The target is the bacterial UPF0235 protein ENG29_02130: MAEVNVRVYPGSAIGSIKEATDTIIRIAIKEQAREGKANRALISFLSKALSIPKSRITIVRGNKSRDKVIRIEALRIEEIINRLNKKMKP

The starting binder is a nanobody: QVQLVETGGGLVQPGGSLKLSCAASGSIASALMMGWYRQAPGKQRELVATMFISGRTFSEDSVKGRFTISRDNAKNTVYLQMNSLKPEDTAVYYCNARYRTGGLKTYWGQGTQVTVSS

Computed backbone of the complex, before any changes:
């Protein structure tokens, strides 16, 4: 299992991955930061981008913060970075 | 285009050591990550060790404590120091580099044979 630092940009026009390195993952989501909606959208976004079930993605720190630590089960950090970079726009 | 050339493979007795080198034709300092993979006959290629752009490293459990990935950015070279070699380490070892240049680009070397046998 891996833990990654994620910076979230809620309320964006388009959901996207802005950066994915071993030190930081930056993700824009369309949902606004309210009532846990941004957190659920983030988990859904990562589930789709990484091709893993939502149940393997846990926000372990920063539930109410744009800066989160996220635990991802059954993927090494190398594979997380690889899959996210494949999904990034040039 | 980046070319990767592995050297340093050979025949070694169990318990021995080898140091593999991977010379790159381009800068390795800007690589998203670099790594060593291995493939034994009849098996799938598997990750052995990774170095990330930050300089952080990771090694697979089967080689942890025995293998160390390192780099020399001035020489554009990544290394794999292999200690306490076992017959199970026998494989072709490949260098891999991944770059973020207008998209994700992956480069592989041609490989170097490591054989651990008495």
């Amino acid at each position: 299992m891996a833990e990654v630092n994620v910076r979230v940009y809620p309320g964006s026009a388009i959901g996207s991955i802005k950066e994915a390195t071993d030190t930081i993952i930056r993700i824009a989501i369309k949902e606004q930061a309210r009532e846990g909606k941004a957190n659920r959208a983030l988990i859904s976004f990562l589930s789709k981008a990484l091709s893993i079930p939502k149940s393997r993605i846990t926000i372990v720190r920063g539930n109410k913060s744009r800066d989160k630590v996220i635990r991802i089960e059954a993927l090494r950090i190398e594979e997380i970075i690889n899959r996210l970079n494949k999904k990034m726009k040039p | 285009q980046v070319q990767l050339v592995e050297t340093g493979g050979g025949l070694v007795q169990p318990g021995g050591s080898l140091k593999l080198s991977c010379a790159a034709s381009g800068s390795i300092a800007s690589a998203l990550m670099m790594g060593w993979y291995r493939q034994a006959p009849g098996k799938q290629r598997e990750l052995v060790a990774t170095m990330f752009i930050s300089g952080r490293t990771f090694s697979e459990d089967s080689v942890k404590g025995r293998f160390t990935i390192s780099r020399d950015n001035a020489k554009n070279t990544v290394y794999l120091q292999m200690n306490s070699l076992k017959p199970e380490d026998t494989a072709v070892y490949y260098c891999n580099a991944r770059y973020r240049t207008g998209g994700l680009k992956t480069y592989w070397g041609q490989g170097t044979q490591v054989t651990v046998s008495s």

Residues are numbered sequentially along each chain, not by an antibody scheme. The site spans the target's A20–T23 strand and loop and its largely helical R76–P90 stretch. The binder meets acidic D22 through CDR2, and R76 and E78 partly through its framework. CDR1 covers hydrophobic I81, while CDR3 reaches from E78 toward P90. All structures and outcomes here come from modelling, so they are plausible predictions that no experiment has checked.

## Mutant 1: M33Q and M34V

The binder bearing M33Q and M34V is predicted to engage the target far less tightly than the starting design does. In CDR1, M33 lies against the target's E78, I81 and N82, while M34 makes no stable contact. A polar glutamine may cover I81 poorly, but the mutant has no reliable pose in which to check this.

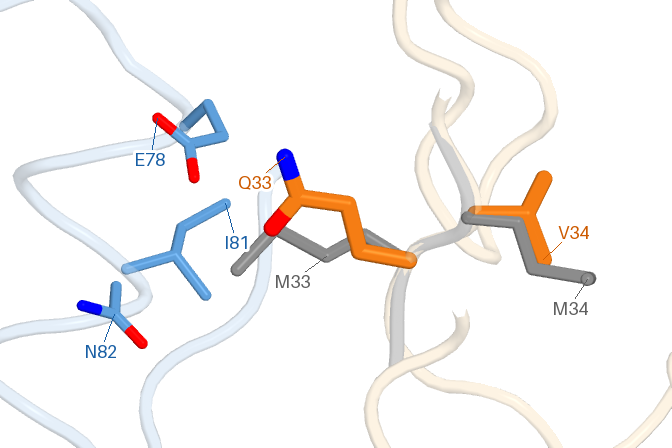
M33Q and M34V are overlaid on the earlier pose near E78, I81 and N82, with old side chains gray, new ones orange and target residues blue. These views use one predicted model apiece and draw its polar contacts as dashes; the text follows the consensus of the predictions, so the two can differ.

## Mutant 2: S30N and I53K

Versus the starting design, the mutant with S30N and I53K is predicted to bind better. Position 30 in CDR1 has no steady contact either way. In CDR2, K53 gives up the packing of I53 on the target's T21, while framework E60 gains packing on the target's R76. Lysine may suit an exposed position near acidic D22, but these contacts do not clearly explain the gain. Both substitutions enter the running best.

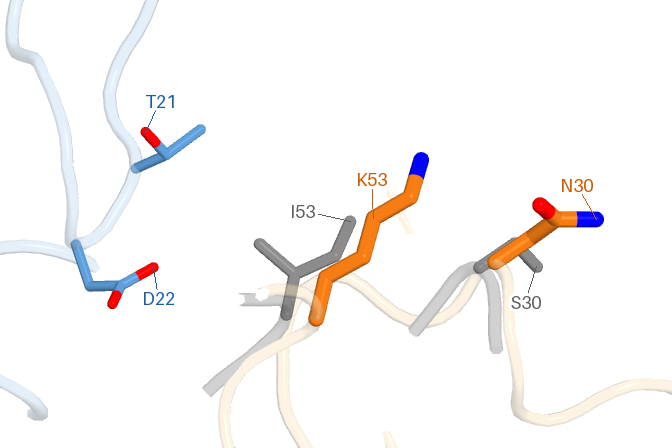
I53K and S30N are shown with the target's T21 and D22.

## Mutant 3: F52W and L104F

Following F52W and L104F, the modelled complex shows greatly impaired binding. F52 in CDR2 nestles among the target's D22, I77, E78 and I81, and L104 in CDR3 rests on N85 and K86. Both replacements are bulkier and could crowd the interface, though their placement is uncertain.

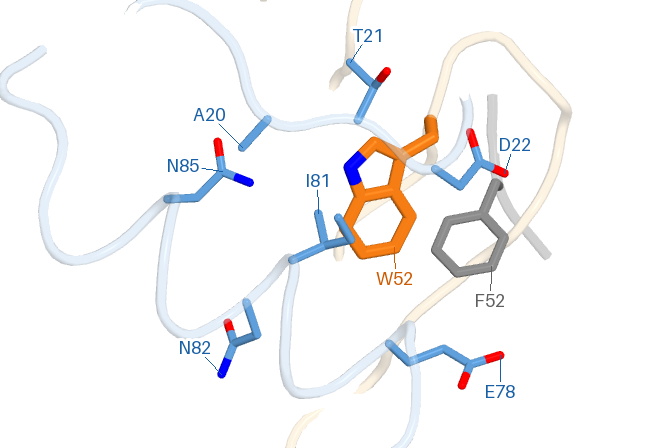
F52W is shown with target residues including D22, E78 and I81.

## Mutant 4: S54M and R100M

With S54M and R100M, the binder is expected to engage the target far less tightly than the running best does. S54 in CDR2 hydrogen-bonds to the target's D22. R100 in CDR3 hydrogen-bonds to the backbone of N85 and K89 and lies against M88. No dependable pose emerges, but methionine's side chain could donate none of these bonds.

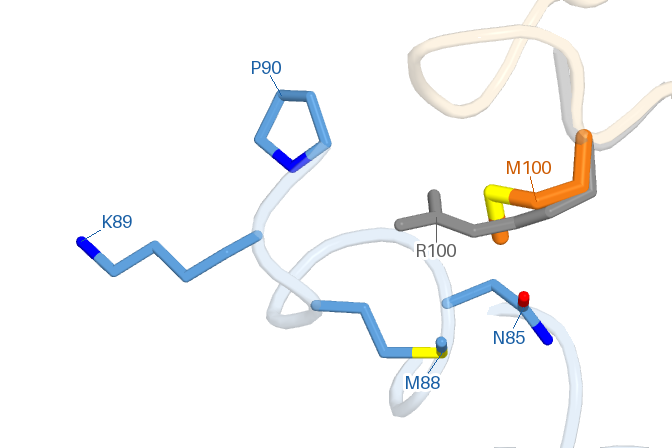
R100M is overlaid on the earlier pose near the target's N85, M88, K89 and P90.

## Mutant 5: S54T and G103L

Versus the running best, S54T with G103L is predicted to bind much worse. Threonine keeps the hydroxyl that S54 offers the target's D22, but adds a methyl group. Leucine replaces a flexible CDR3 glycine that only grazes the target's P90. Either could strain its loop, and the model cannot place the mutant with confidence.

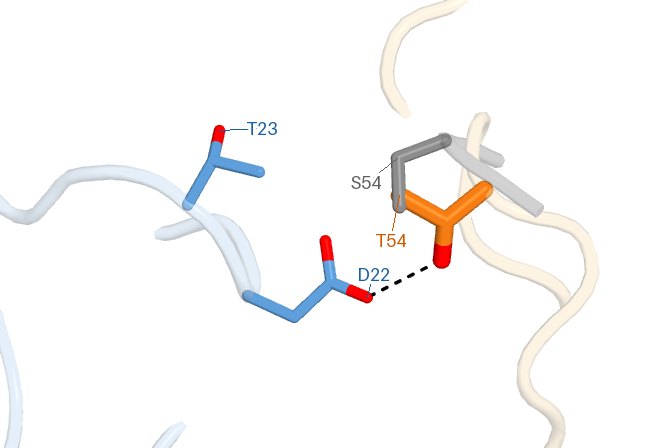
S54T is shown beside the target's D22 and T23.

## Mutant 6: R56N and G103Y

Following R56N and G103Y, the complex shows improved predicted binding. R56 in CDR2 starts out salt-bridged to the target's D22, but only brushes it in the running best. The shorter N56 makes a hydrogen bond there. Y103 packs against the target's P90, a common pairing of aromatic and proline rings, and the binder's R100 gains a bond to the M88 backbone. Either substitution could drive the gain, and both are carried forward.

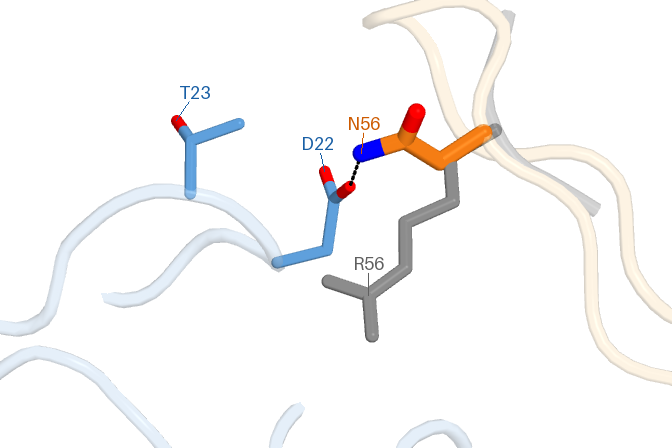
R56N is shown beside the target's D22 and T23.

## Mutant 7: Y103L and L104S

The binder bearing Y103L and L104S is predicted to hold the target far less tightly than the running best does. L103 loses the tyrosine's contact with the target's P90. S104 merely skims N82 and K86, where leucine packed on N85 and K86. The binder's R100 also loses its bonds to the N85 and M88 backbone, and E60 its packing on R76. This suggests that the two larger side chains help seat CDR3.

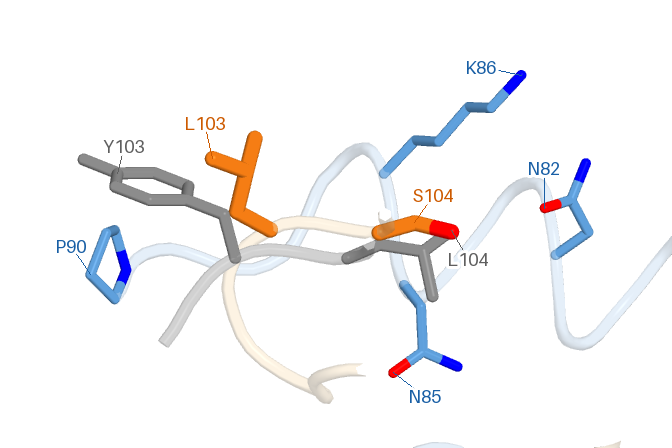
L104S and Y103L are shown with the target's N82, N85, K86 and P90.

## Mutant 8: L32H and Y103M

Against the running best, L32H with Y103M is expected to bind much worse. L32 in CDR1 covers the target's I81 and N85, a job that the more polar histidine may do badly. Methionine removes the ring lying on P90. The pose is too uncertain to reveal new contacts.

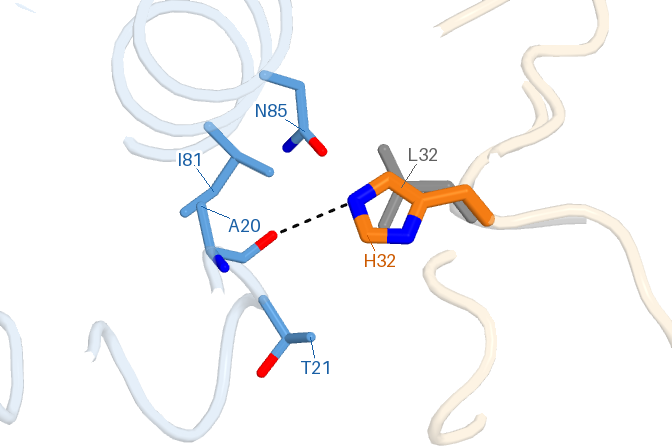
L32H is shown near the target's A20, T21, I81 and N85.

## Mutant 9: N56H and R100L

After N56H and R100L, computed binding is severely impaired, with no trustworthy pose. Histidine may not reproduce the geometry of N56's bond to the target's D22. Leucine could still touch M88, but cannot replace R100's bonds to the backbone of N85, M88 and K89.

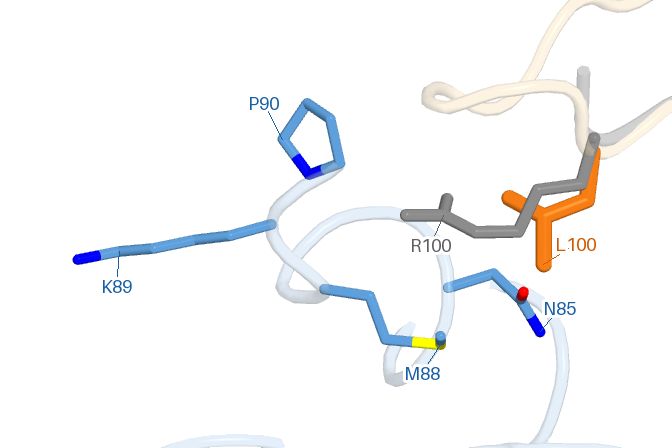
R100L is overlaid on the earlier pose near the target's N85, M88, K89 and P90.

## Mutant 10: S54G and R100E

Carrying S54G and R100E, the binder is predicted to engage far less tightly than the running best does. Glycine removes the hydroxyl that bonds to the target's D22. Glutamate brings negative charge to the end of a target helix, where exposed carbonyls generally favor a positive donor such as arginine. This reasoning rests on chemistry, since the mutant's position is unresolved.

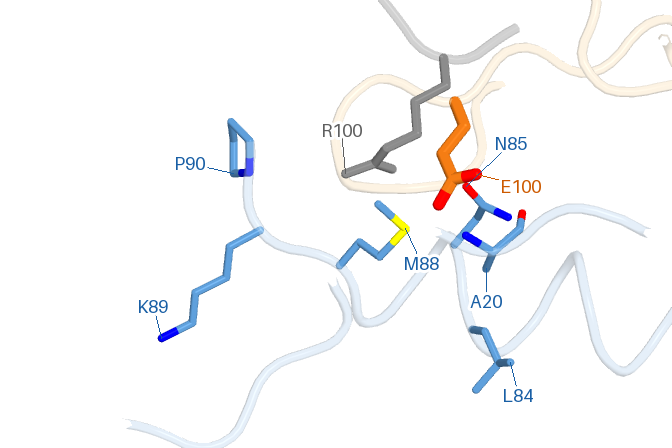
R100E is overlaid on the earlier pose near target residues including N85, M88 and K89.

## Mutant 11: S54T and Y103M

Versus the running best, S54T with Y103M binds far worse in the model, and no convincing pose appears. The pair alters the hydrogen bond donor at the target's D22 and removes the ring on P90. Both substitutions have already appeared in poor mutants, but neither is tested alone.

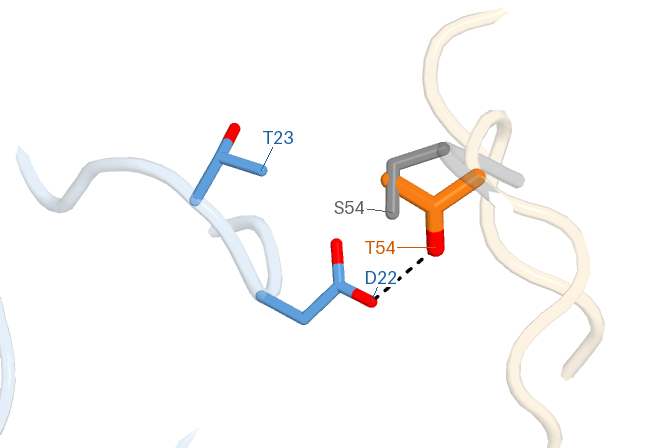
S54T is shown with the target's D22 and T23.

## Mutant 12: M33L and F52Q

Following M33L and F52Q, predicted binding falls sharply. Branched leucine may not follow methionine's path across the target's E78, I81 and N82. Glutamine lacks the flat, nonpolar face that F52 presents to D22, I77 and E78. Where the new side chains would settle is unclear.

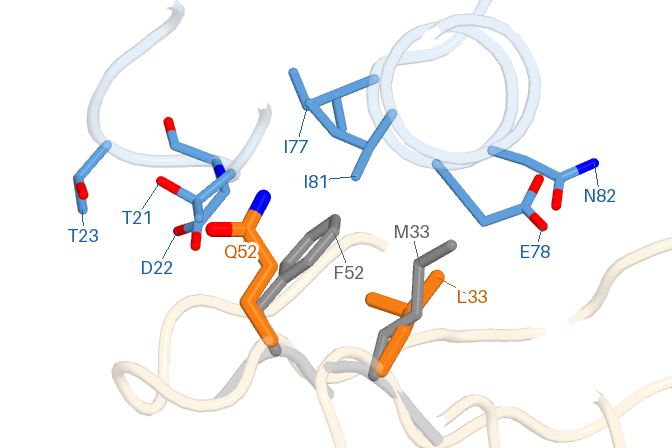
F52Q and M33L are overlaid on the earlier pose near target residues including D22, I77, E78 and I81.

## Mutant 13: K53I and Y103G

The binder bearing K53I and Y103G is expected to engage the target less tightly than the running best does. Both restore starting residues. I53 lightly touches the target's D22, where lysine had no stable contact, and G103 only grazes P90. The binder's R100 gains contacts with N85 but loses its M88 backbone bond, and F58 comes off I77. The result supports keeping K53 and Y103 without separating their contributions.

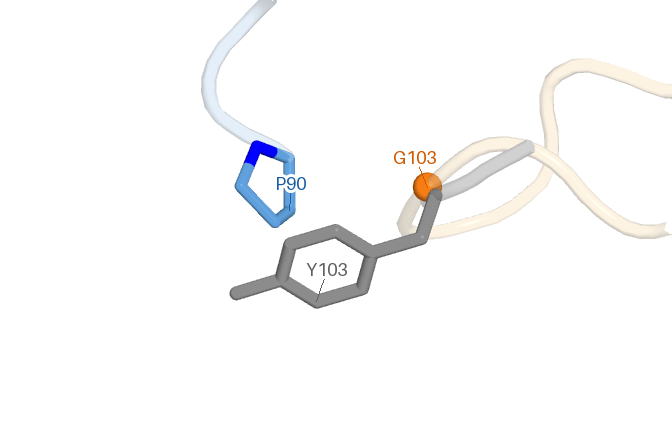
Y103G is shown beside the target's P90.

## Mutant 14: M33Q and G102L

Compared with the running best, M33Q with G102L is predicted to bind much worse. Glutamine again replaces the methionine covering the target's E78, I81 and N82. G102 in CDR3 has only glancing contact with P90, but may allow a turn that leucine resists. Without a credible pose, both explanations stay tentative.

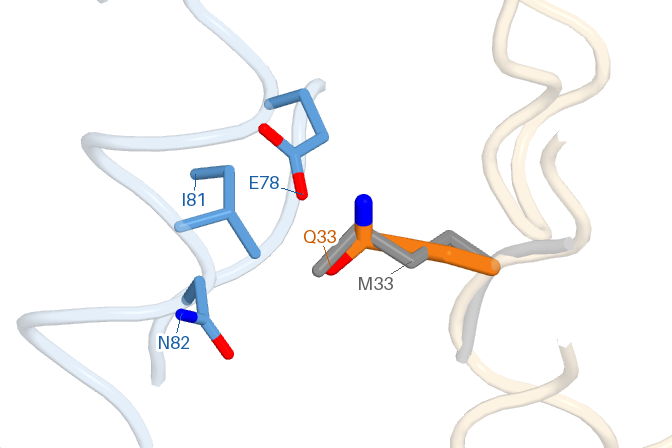
M33Q is overlaid on the earlier pose near the target's E78, I81 and N82.

## Mutant 15: F52Y and G102T

After F52Y and G102T, the modelled complex shows heavily impaired binding and an ill-defined pose. Tyrosine adds a hydroxyl that may find no room among the target's D22, I77 and E78. Threonine, like leucine, restricts the backbone at position 102, near the target's P90.

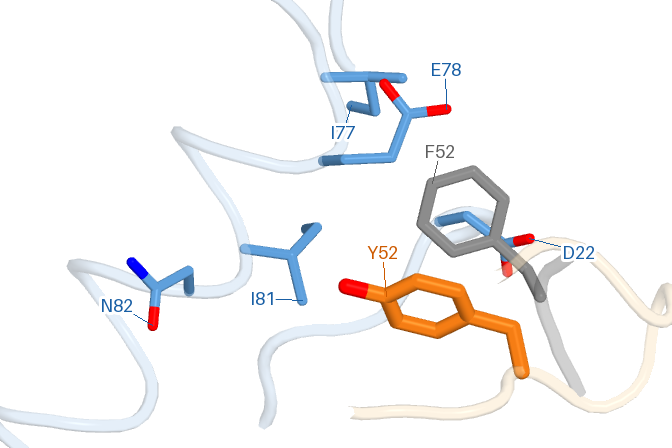
F52Y is shown among the target's D22, I77, E78, I81 and N82.

## Mutant 16: L32D and R100E

With L32D and R100E, the binder is predicted to engage far less tightly than the running best does. Aspartate puts charge where L32 covers the target's I81, and glutamate cannot donate R100's bonds to the target backbone. Both look unfavorable, though the model finds no secure placement.

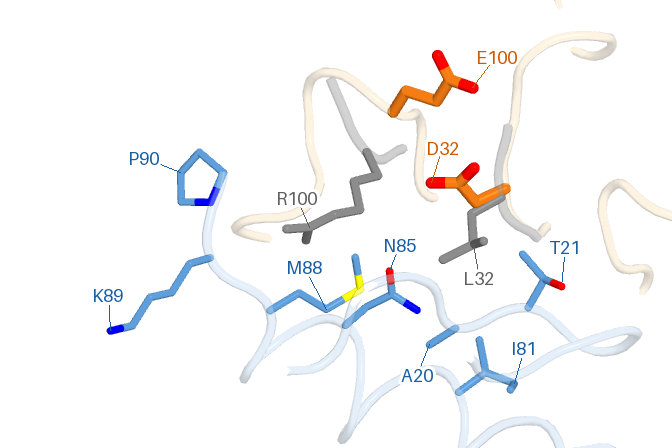
R100E and L32D are shown with target residues including I81, N85, M88 and K89.

## The resulting design

The overall best is mutant 6, which carries S30N, I53K, R56N and G103Y: QVQLVETGGGLVQPGGSLKLSCAASGSIANALMMGWYRQAPGKQRELVATMFKSGNTFSEDSVKGRFTISRDNAKNTVYLQMNSLKPEDTAVYYCNARYRTGYLKTYWGQGTQVTVSS

Its interface is confidently modelled, and it is predicted to bind far better than the starting design.

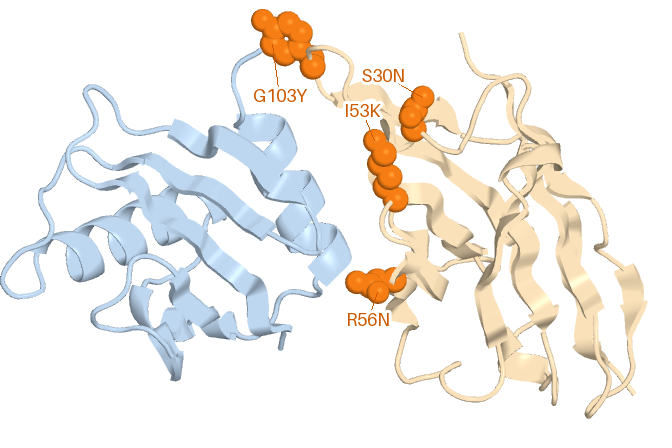
The final complex is shown with the target pale blue, the binder pale orange and side chains that differ from the start as orange spheres.

## What this target wants

The predictions favor nonpolar cover over the target's I77–N85 stretch, supplied by the binder's L32, M33 and F52, with L104 on N85 and K86. Around this core, the target's D22 takes hydrogen bonds from compact S54 and N56, E78 pairs with Y37 and R98, and R76 meets F58 and E60. At the far end, the model favors arginine at 100 for the backbone of N85, M88 and K89, and tyrosine at 103 against P90. Polar residues are accommodated at 30 and 53.

Because substitutions come in pairs, the cautions are inferences. The predictions argue against polar or charged residues at 32 and 33, reshaping F52, replacing S54, R100 or L104, adding bulk at G102, and exchanging Y103 for an aliphatic side chain.